Client: The target is a bacterial pyridoxamine 5'-phosphate oxidase family protein: MLIHEMTEDECRTALNQMDFGRLACVRGDQPYIVPVHFSYDGRHLYGITTLGQKIEWMRSNPLVCLEIDERTTPDQWVSIVVFGRYEELPDTPEHQRVRSHALEVLQSRTMWWEPACVPTERRERRPPIFYRISIEEVTGRRATPDAIAAALLSAEKSPWVGGG

The starting minibinder is: HPRPLSYQEVIELGYITPDIQRFFERKFEEYRQKLKREGYSDEETEQRIEEAKARQAARYMFMINDDF

Predicted complex (target, then binder):
């Protein structure tokens, strides 16, 4: 296995193939992290939610961190960290085009999904909140199998059996 | 016994605002025109549109990331 520090361009290219991560936000010194679906359009990461704790916190402090990883095998994976800024896309005439764009981006990427279920007693209105995250910094690491990793595994058949 | 929300139920619960609904209705109309060009009858076309609405509702609800 060879571990490579990814360039910004490599990170952005990989984000085009990713749709699920962990979004961290803060209030004061307290972090809060939730799983999110998103889609990246080459510039912004888009999401849809309803009002809740993450939105309340991001409205007061828009600085966020998003971690994404995809693990194919123990020696083939990608891990990306995005430092970014929350921007809400409100339901106003000025935002209709960008909200339509967000829907296009989000729908183009959905490859795996399950139908959602809602309890029949629920009567509250749940208006959607569209948002995007601009990237201020991105870092990443990629692990790939190669001849070097295969050679190292062959060398590990030596008689040494301990150690840390 | 739990089931996926219908397109109408998603609208009634407020998950779909008027601008989102207009977006989806444009997509359904594009699909309707495609089916007509492919030679489907009016009845077959409307049945496929209803199936598309159900799929769109399920996809849309999956994309929404709620807190607890």
């Amino acid at each position: 296995m060879l571990i490579h520090e990814m360039t910004e361009d490599e990170c952005r290219t990989a984000l085009n193939q990713m749709d699920f991560g962990r979004l961290a936000c803060v209030r004061g010194d307290q972090p809060y992290i939730v799983p999110v679906h998103f889609s990246y359009d080459g510039r912004h990461l888009y999401g849809i939610t309803t009002l809740g704790q993450k939105i309340e916190w991001m409205r007061s402090n828009p600085l966020v961190c998003l971690e994404i990883d995809e693990r194919t095998t123990p020696d083939q994976w990608v891990s990306i960290v995005v430092f970014g800024r929350y921007e809400e896309l409100p339901d106003t005439p000025e935002h209709q085009r960008v909200r339509s764009h967000a829907l296009e981006v989000l729908q183009s990427r959905t490859m795996w999904w399950e139908p959602a279920c809602v309890p029949t007693e629920r009567r509250e209105r749940r208006p959607p909140i569209f948002y995007r995250i601009s990237i201020e910094e991105v870092t990443g690491r990629r692990a790939t199998p190669d001849a070097i990793a295969a050679a190292l595994l062959s060398a590990e058949k030596s008689p040494w059996v301990g150690g840390g | 016994h739990p089931r996926p929300l219908s397109y109408q139920e998603v609208i009634e619960l407020g998950y779909i605002t008027p601008d989102i609904q207009r977006f989806f209705e444009r997509k359904f109309e594009e699909y309707r025109q495609k089916l007509k060009r492919e030679g489907y009858s009016d009845e077959e076309t409307e049945q496929r549109i209803e199936e598309a609405k159900a799929r769109q509702a399920a996809r849309y609800m999956f994309m929404i990331n709620d807190d607890f």

Consultant: All structures and changes in binding here are predictions, not measurements.

Client: What does Arg59→His/Asp67→Glu do to the binder? Arg59 rests on target Gln107, while Asp67, in the tail, hydrogen-bonds to target Tyr32 and Gln53 and forms a salt bridge with Lys54.

Consultant: It is expected to reduce affinity, so the start remains the running best. His59 meets target Trp113, but Glu67 finds no stable partner. In this combination, losing the tail's anchor probably hurts.

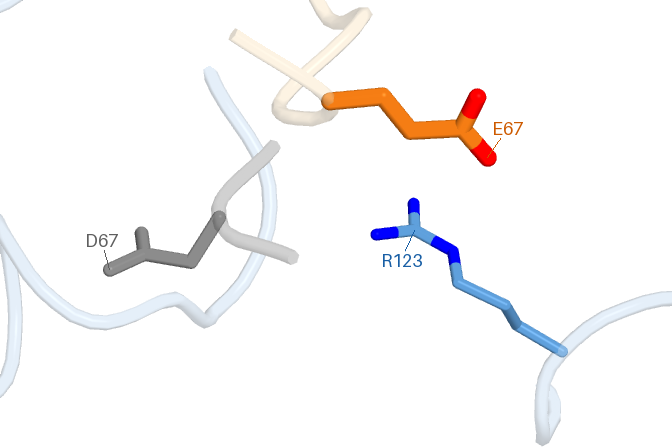
Asp67→Glu near target Arg123, with the old binder overlaid on the new pose, the old side chain gray, the new orange and target residues blue. Dashes in these pictures mark polar contacts in a single prediction; the discussion ignores those that don't recur across predictions.

Client: And Ala58→Gly/Phe62→Leu, in helix 3? Ala58 touches target Trp113 and Pro115; Phe62 touches Thr110, Trp112 and Trp113.

Consultant: This mutant is predicted to be neutral and is not kept. Gly58 grazes target Pro115 and Leu62 retains Trp113, suggesting the lost packing matters little here.

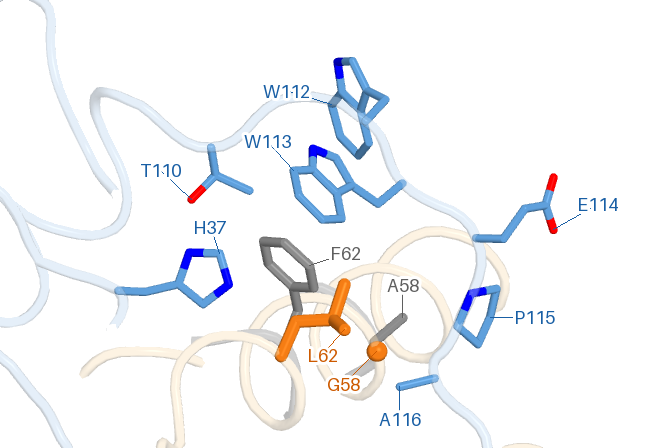
Ala58→Gly/Phe62→Leu beside target Trp112, Trp113 and Pro115.

Client: What about Pro4→Phe/Asp19→Leu/Phe62→Tyr? Pro4 touches target Pro115, Asp19 in helix 2 pairs with Arg99, and Phe62 lies against the tryptophans.

Consultant: It is predicted to be deleterious and is dropped. Phe4 covers target Pro115 through Cys117, and Tyr62 meets His37 and Trp113. Leu19 contacts target Arg99 and Leu103 but cannot form a salt bridge, which may outweigh the added packing.

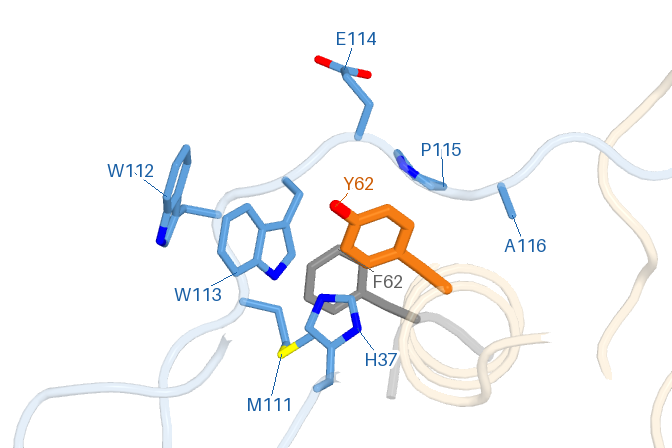
Phe62→Tyr beside target His37 and Trp113.

Client: How does Pro4→Ser/Asp19→Glu/Asp67→Glu fare? The old residues engage target Pro115, Arg99 and the Tyr32/Lys54 site, respectively.

Consultant: It is expected to enhance affinity and becomes the running best. Ser4 only brushes the target, while the glutamates preserve the salt bridges to Arg99 and Lys54. Binder Phe23 gains target Gln107, and binder Met63 gains Ile48. Longer acids may allow better seating, but no edit is isolated.

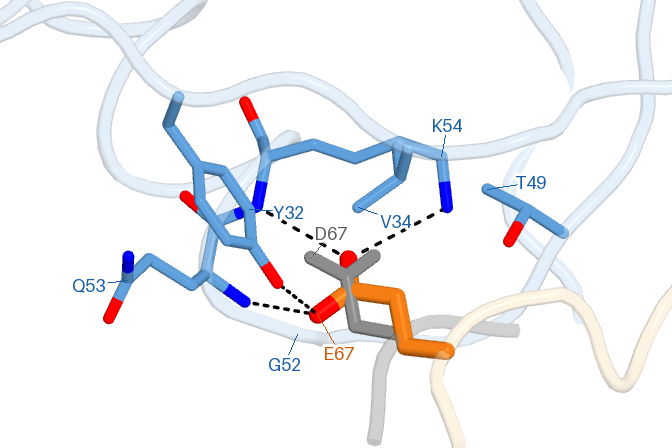
Asp67→Glu among target Tyr32, Gln53 and Lys54.

Client: What of Arg55→Gln/Ala58→Phe? Arg55 has no lasting contact, and Ala58 sits against target Pro115.

Consultant: The pair is predicted to be deleterious and is set aside. Gln55 stays free, while Phe58 reaches target Trp113, Pro115 and Ala116. These contacts don't explain the loss.

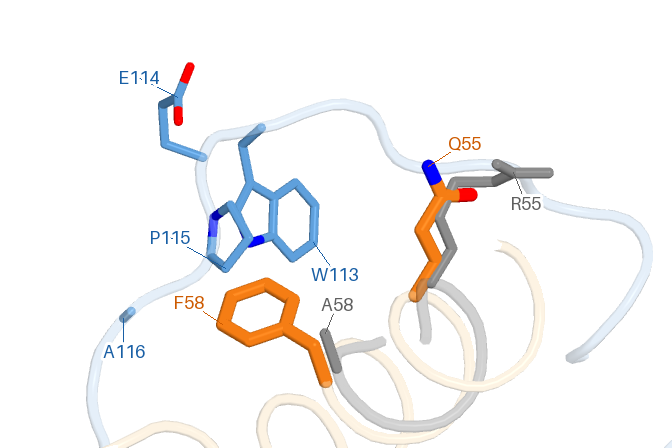
Arg55→Gln/Ala58→Phe near target Trp113, Pro115 and Ala116.

Client: And Glu25→Asp/Gln56→Met/Arg59→His/Phe62→Ile? Glu25 has no steady partner. Gln56 and Arg59 hydrogen-bond to target Gln107, Arg59 also contacts Leu106, Met111 and Trp113, and Phe62 now touches His37 and Trp113.

Consultant: Together they are predicted to be beneficial, and all carry forward. Asp25 stays free and Ile62 makes only light contact. Met56 lies against target Trp112, as do binder Lys27 and Phe28, while His59 hydrogen-bonds to the backbone of target Met111 and Glu114. Gripping this loop through both nonpolar packing and hydrogen bonds probably helps.

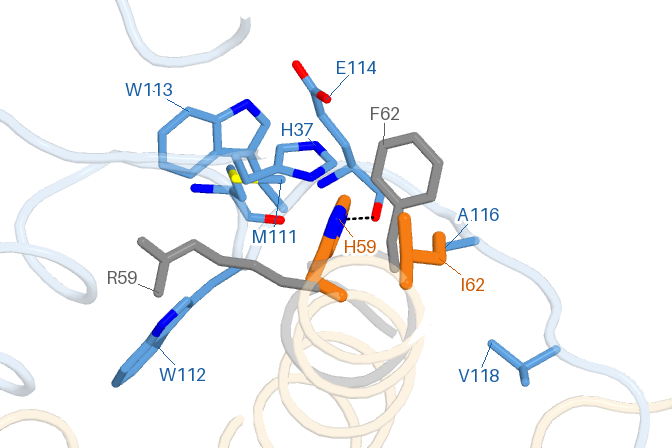
Arg59→His/Phe62→Ile beside target Met111, Glu114, Ala116 and Val118.

Client: What happens with Leu13→Gln/Gly14→Glu/Phe23→Leu/His59→Trp? Leu13 and Gly14 skim target Arg125, Phe23 covers Leu103, Glu104 and Gln107, and His59 holds the loop backbone.

Consultant: This is expected to reduce affinity sharply and is discarded. Gln13 and Glu14 lie by target Arg125. Leu23 loses target Glu104 and Gln107, and Trp59 trades its backbone bonds for packing around Leu106 and Trp113. The smaller side chain at 23 and the lost bonds are both plausible causes.

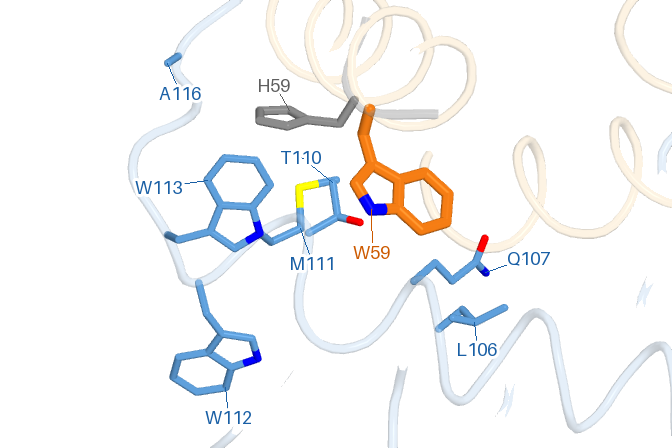
His59→Trp among target Leu106, Gln107, Thr110 and Trp113.

Client: How about Arg3→Ile/Ile20→Met/Phe23→Asp/Ala52→Ile? Arg3 and Ala52 graze the target, Ile20 nestles among its Leu103, Pro128 and Phe130, and Phe23 covers its helix.

Consultant: It is predicted to be strongly deleterious and is not kept. No reliable binding arrangement emerges, so new contacts are unknown. Aspartate would plausibly suit neither the target's nonpolar Leu103 nor its acidic Glu104.

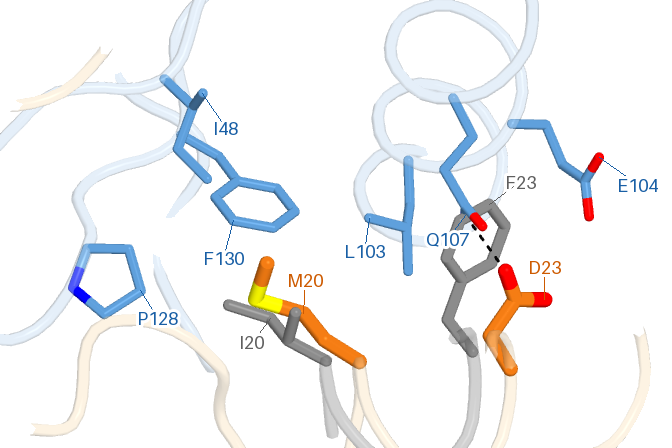
Ile20→Met/Phe23→Asp with target Leu103, Glu104 and Phe130.

Client: And Ala52→Gly/Tyr60→Glu? These helix 3 residues lightly touch target Trp112 and Pro128, respectively.

Consultant: They are expected to reduce affinity greatly, so the running best stands. Neither new residue holds the target, the binder shifts, and its His59 loses the bond to target Met111. Glycine may loosen the helix, and Tyr60 may support the binder's own fold.

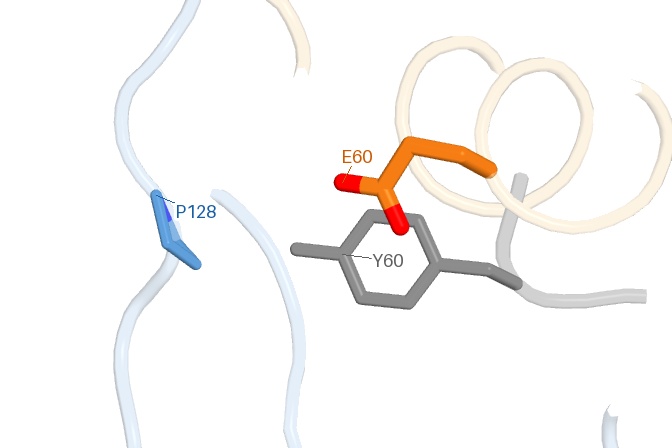
Tyr60→Glu near target Pro128.

Client: What does Pro2→Tyr/Phe23→Thr/Asn65→Asp do? Pro2 touches target Pro119, Phe23 covers the helix, and Asn65 hydrogen-bonds to Arg122.

Consultant: This mutant is predicted to be deleterious and is dropped. Tyr2 keeps target Pro119 and Asp65 pairs with Arg123, but Thr23 retains only Leu103. Threonine is probably too small to replace the ring.

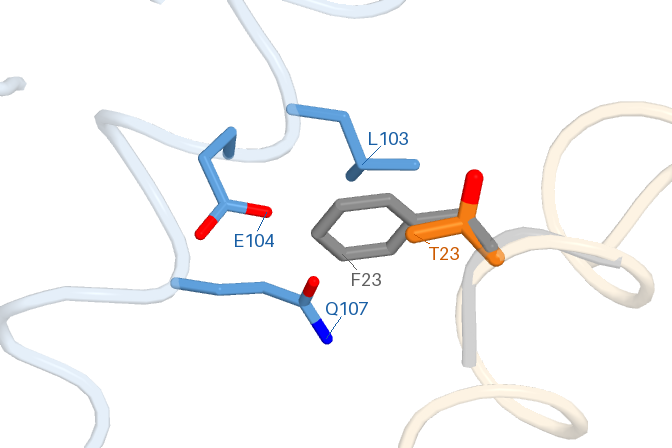
Phe23→Thr against target Leu103, Glu104 and Gln107.

Client: What about Gly14→Tyr/Tyr15→Phe/Phe23→Met/Met61→Arg? Gly14 skims target Arg125 and Pro128, Tyr15 bonds to the Glu124 backbone, Phe23 covers the helix, and Met61 touches Val118.

Consultant: It is predicted to be highly deleterious and is discarded. The binder cannot be placed with confidence. Losing the Tyr15 hydroxyl, the flexible loop glycine or nonpolar packing could each contribute.

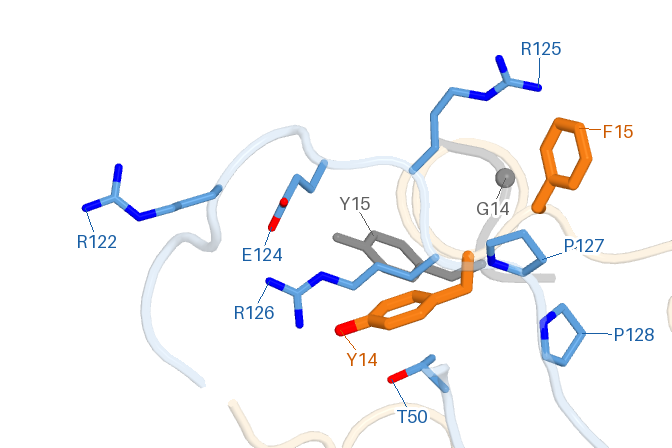
Gly14→Tyr/Tyr15→Phe with target Glu124, Arg125 and Pro128.

Client: And Val10→Leu/Arg55→Ala? Val10, in helix 1, has no steady target partner; Arg55 now bonds to the target's Trp112 backbone and leans on both tryptophans.

Consultant: These edits are expected to enhance affinity and join the running best. Leu10 stays off the interface, Ala55 fits against target Trp113, and binder Glu67 regains its salt bridge with target Lys54. Small, helix-favoring alanine may let the loop settle closer, though Leu10 could also contribute.

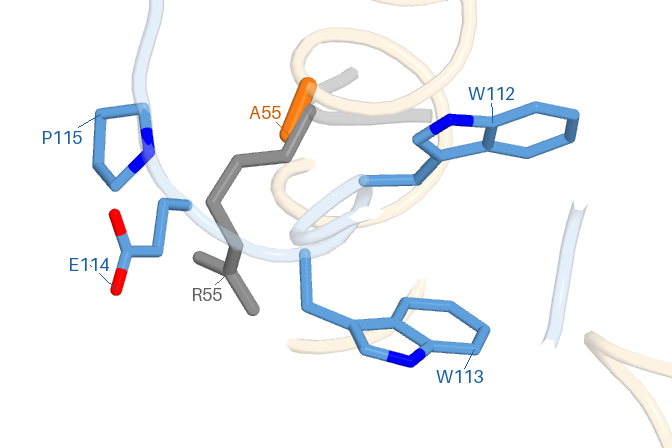
Arg55→Ala beside target Trp112 and Trp113.

Client: How does Lys27→Tyr/Phe28→Gly/Met56→Arg fare? Lys27 pairs with target Glu104, Phe28 touches Trp113, and Met56 contacts both tryptophans.

Consultant: It is expected to reduce affinity markedly and is not adopted. Tyr27 and Gly28 lose contact, Arg56 turns to target Gln107, and the binder moves, breaking its N-terminal hydrogen bonds. Dismantling the tryptophans' nonpolar seat and the salt bridge probably explains this.

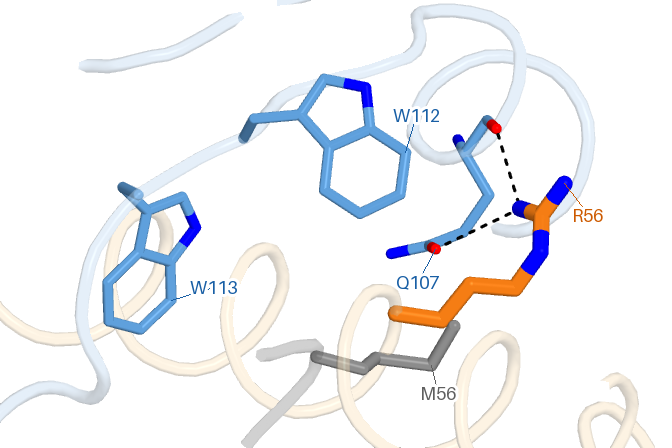
Met56→Arg near target Gln107, Trp112 and Trp113.

Client: What of Leu5→Phe/Ile20→Met? Leu5 touches target Thr120, and Ile20 sits among Leu103, Pro128 and Phe130.

Consultant: The pair is predicted to be deleterious and is left behind. Both keep their partners, but binder Ile64 loses hydrogen bonds to target Thr49 and Thr50. Altered shape may be felt at a distance; the local contacts offer no explanation.

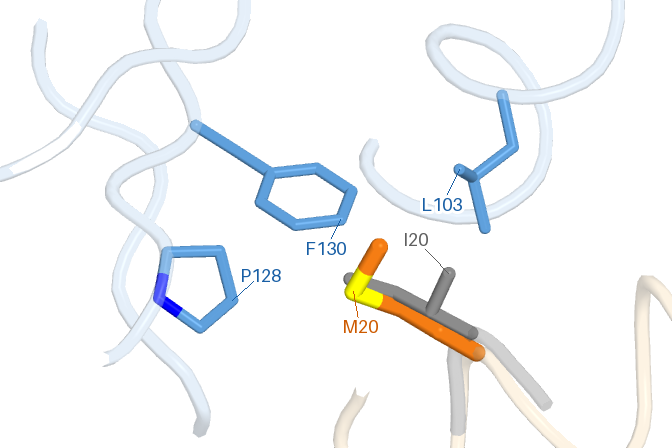
Ile20→Met among target Leu103, Pro128 and Phe130.

Client: And Arg3→Asp/Glu19→Ser? Arg3 shares a backbone hydrogen bond with target Thr120, and Glu19 pairs with Arg99, close to Asp91.

Consultant: This is expected to reduce affinity, leaving the running best unchanged. Asp3 keeps the backbone bond and adds target Pro119, whereas Ser19 loses contact. The salt bridge may be worth more than relief from the nearby like charge.

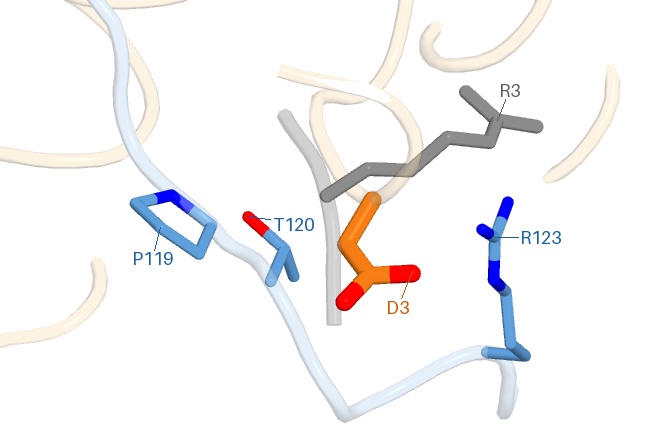
Arg3→Asp beside target Pro119, Thr120 and Arg123.

Client: What happens with Thr17→Arg/Arg26→Tyr? Thr17 rests on target Pro128, and Arg26 brushes Glu104.

Consultant: It is predicted to be severely deleterious and is dropped. No dependable complex emerges. Arg17 might crowd its site or repel target Arg99, but that is conjecture.

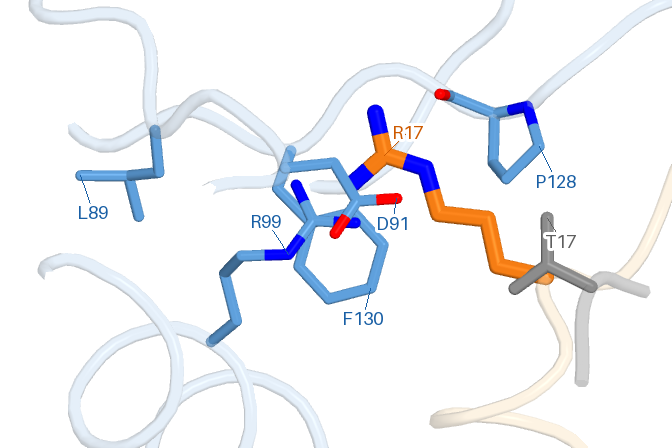
Thr17→Arg, overlaid on the earlier design's pose, near target Arg99, Pro128 and Phe130.

Client: How about Met56→Gln/His59→Arg? Met56 holds the target's tryptophans, and His59 bonds to its Met111 and Glu114 backbone.

Consultant: Restoring these starting residues is expected to reduce affinity, so neither is kept. Both hydrogen-bond to target Gln107 instead, and the binder shifts. This supports Met56 and His59 as a pair that grips the loop, without separating their roles.

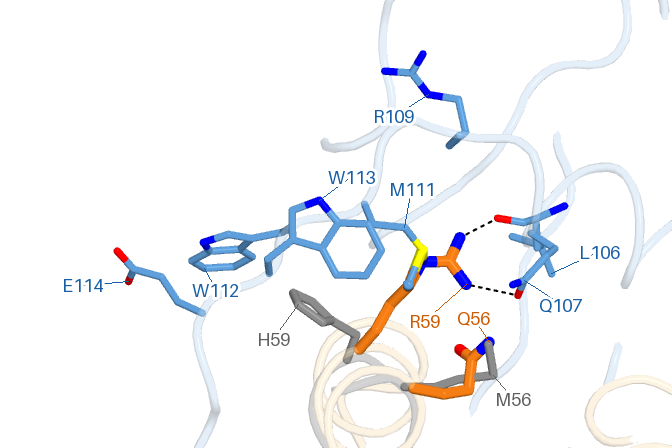
Met56→Gln/His59→Arg near target Gln107, Met111, Trp112 and Glu114.

Client: Which design is best overall?

Consultant: The one carrying Pro4→Ser/Val10→Leu/Asp19→Glu/Glu25→Asp/Arg55→Ala/Gln56→Met/Arg59→His/Phe62→Ile/Asp67→Glu, a set expected to enhance affinity greatly over the start: HPRSLSYQELIELGYITPEIQRFFDRKFEEYRQKLKREGYSDEETEQRIEEAKAAMAAHYMIMINDEF

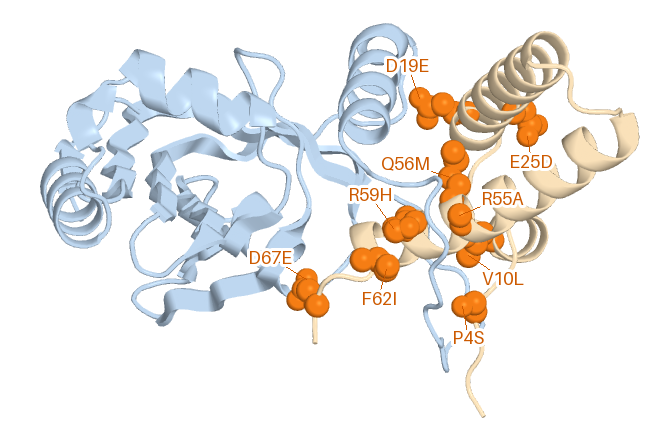
The final complex, with the target pale blue, the binder pale orange and side chains that differ from the start as orange spheres.

Client: What does this target want from a binder?

Consultant: The predictions favor a nonpolar seat for target Trp112 and Trp113, built from binder Phe24, Phe28, Met56 and small alanines at 52 and 55, with His59 bonding to the loop backbone. They also favor branched Ile20 and aromatic Phe23 around target Leu103, and binder Met63 and Ile64 against target Ile48.

Around these, they favor complementary charges: binder Glu19 with target Arg99, Lys27 with target Glu104, and an acidic tail with target Lys54. The binder's N-terminus adds hydrogen bonds to the backbone of target Val118 and Thr120.

They disfavor mutants that lose the ring at 23, remove the acid at 19, put polar residues at 56, or replace Thr17 or Tyr60 with charged ones. Because edits came in groups, each single-position preference remains an inference.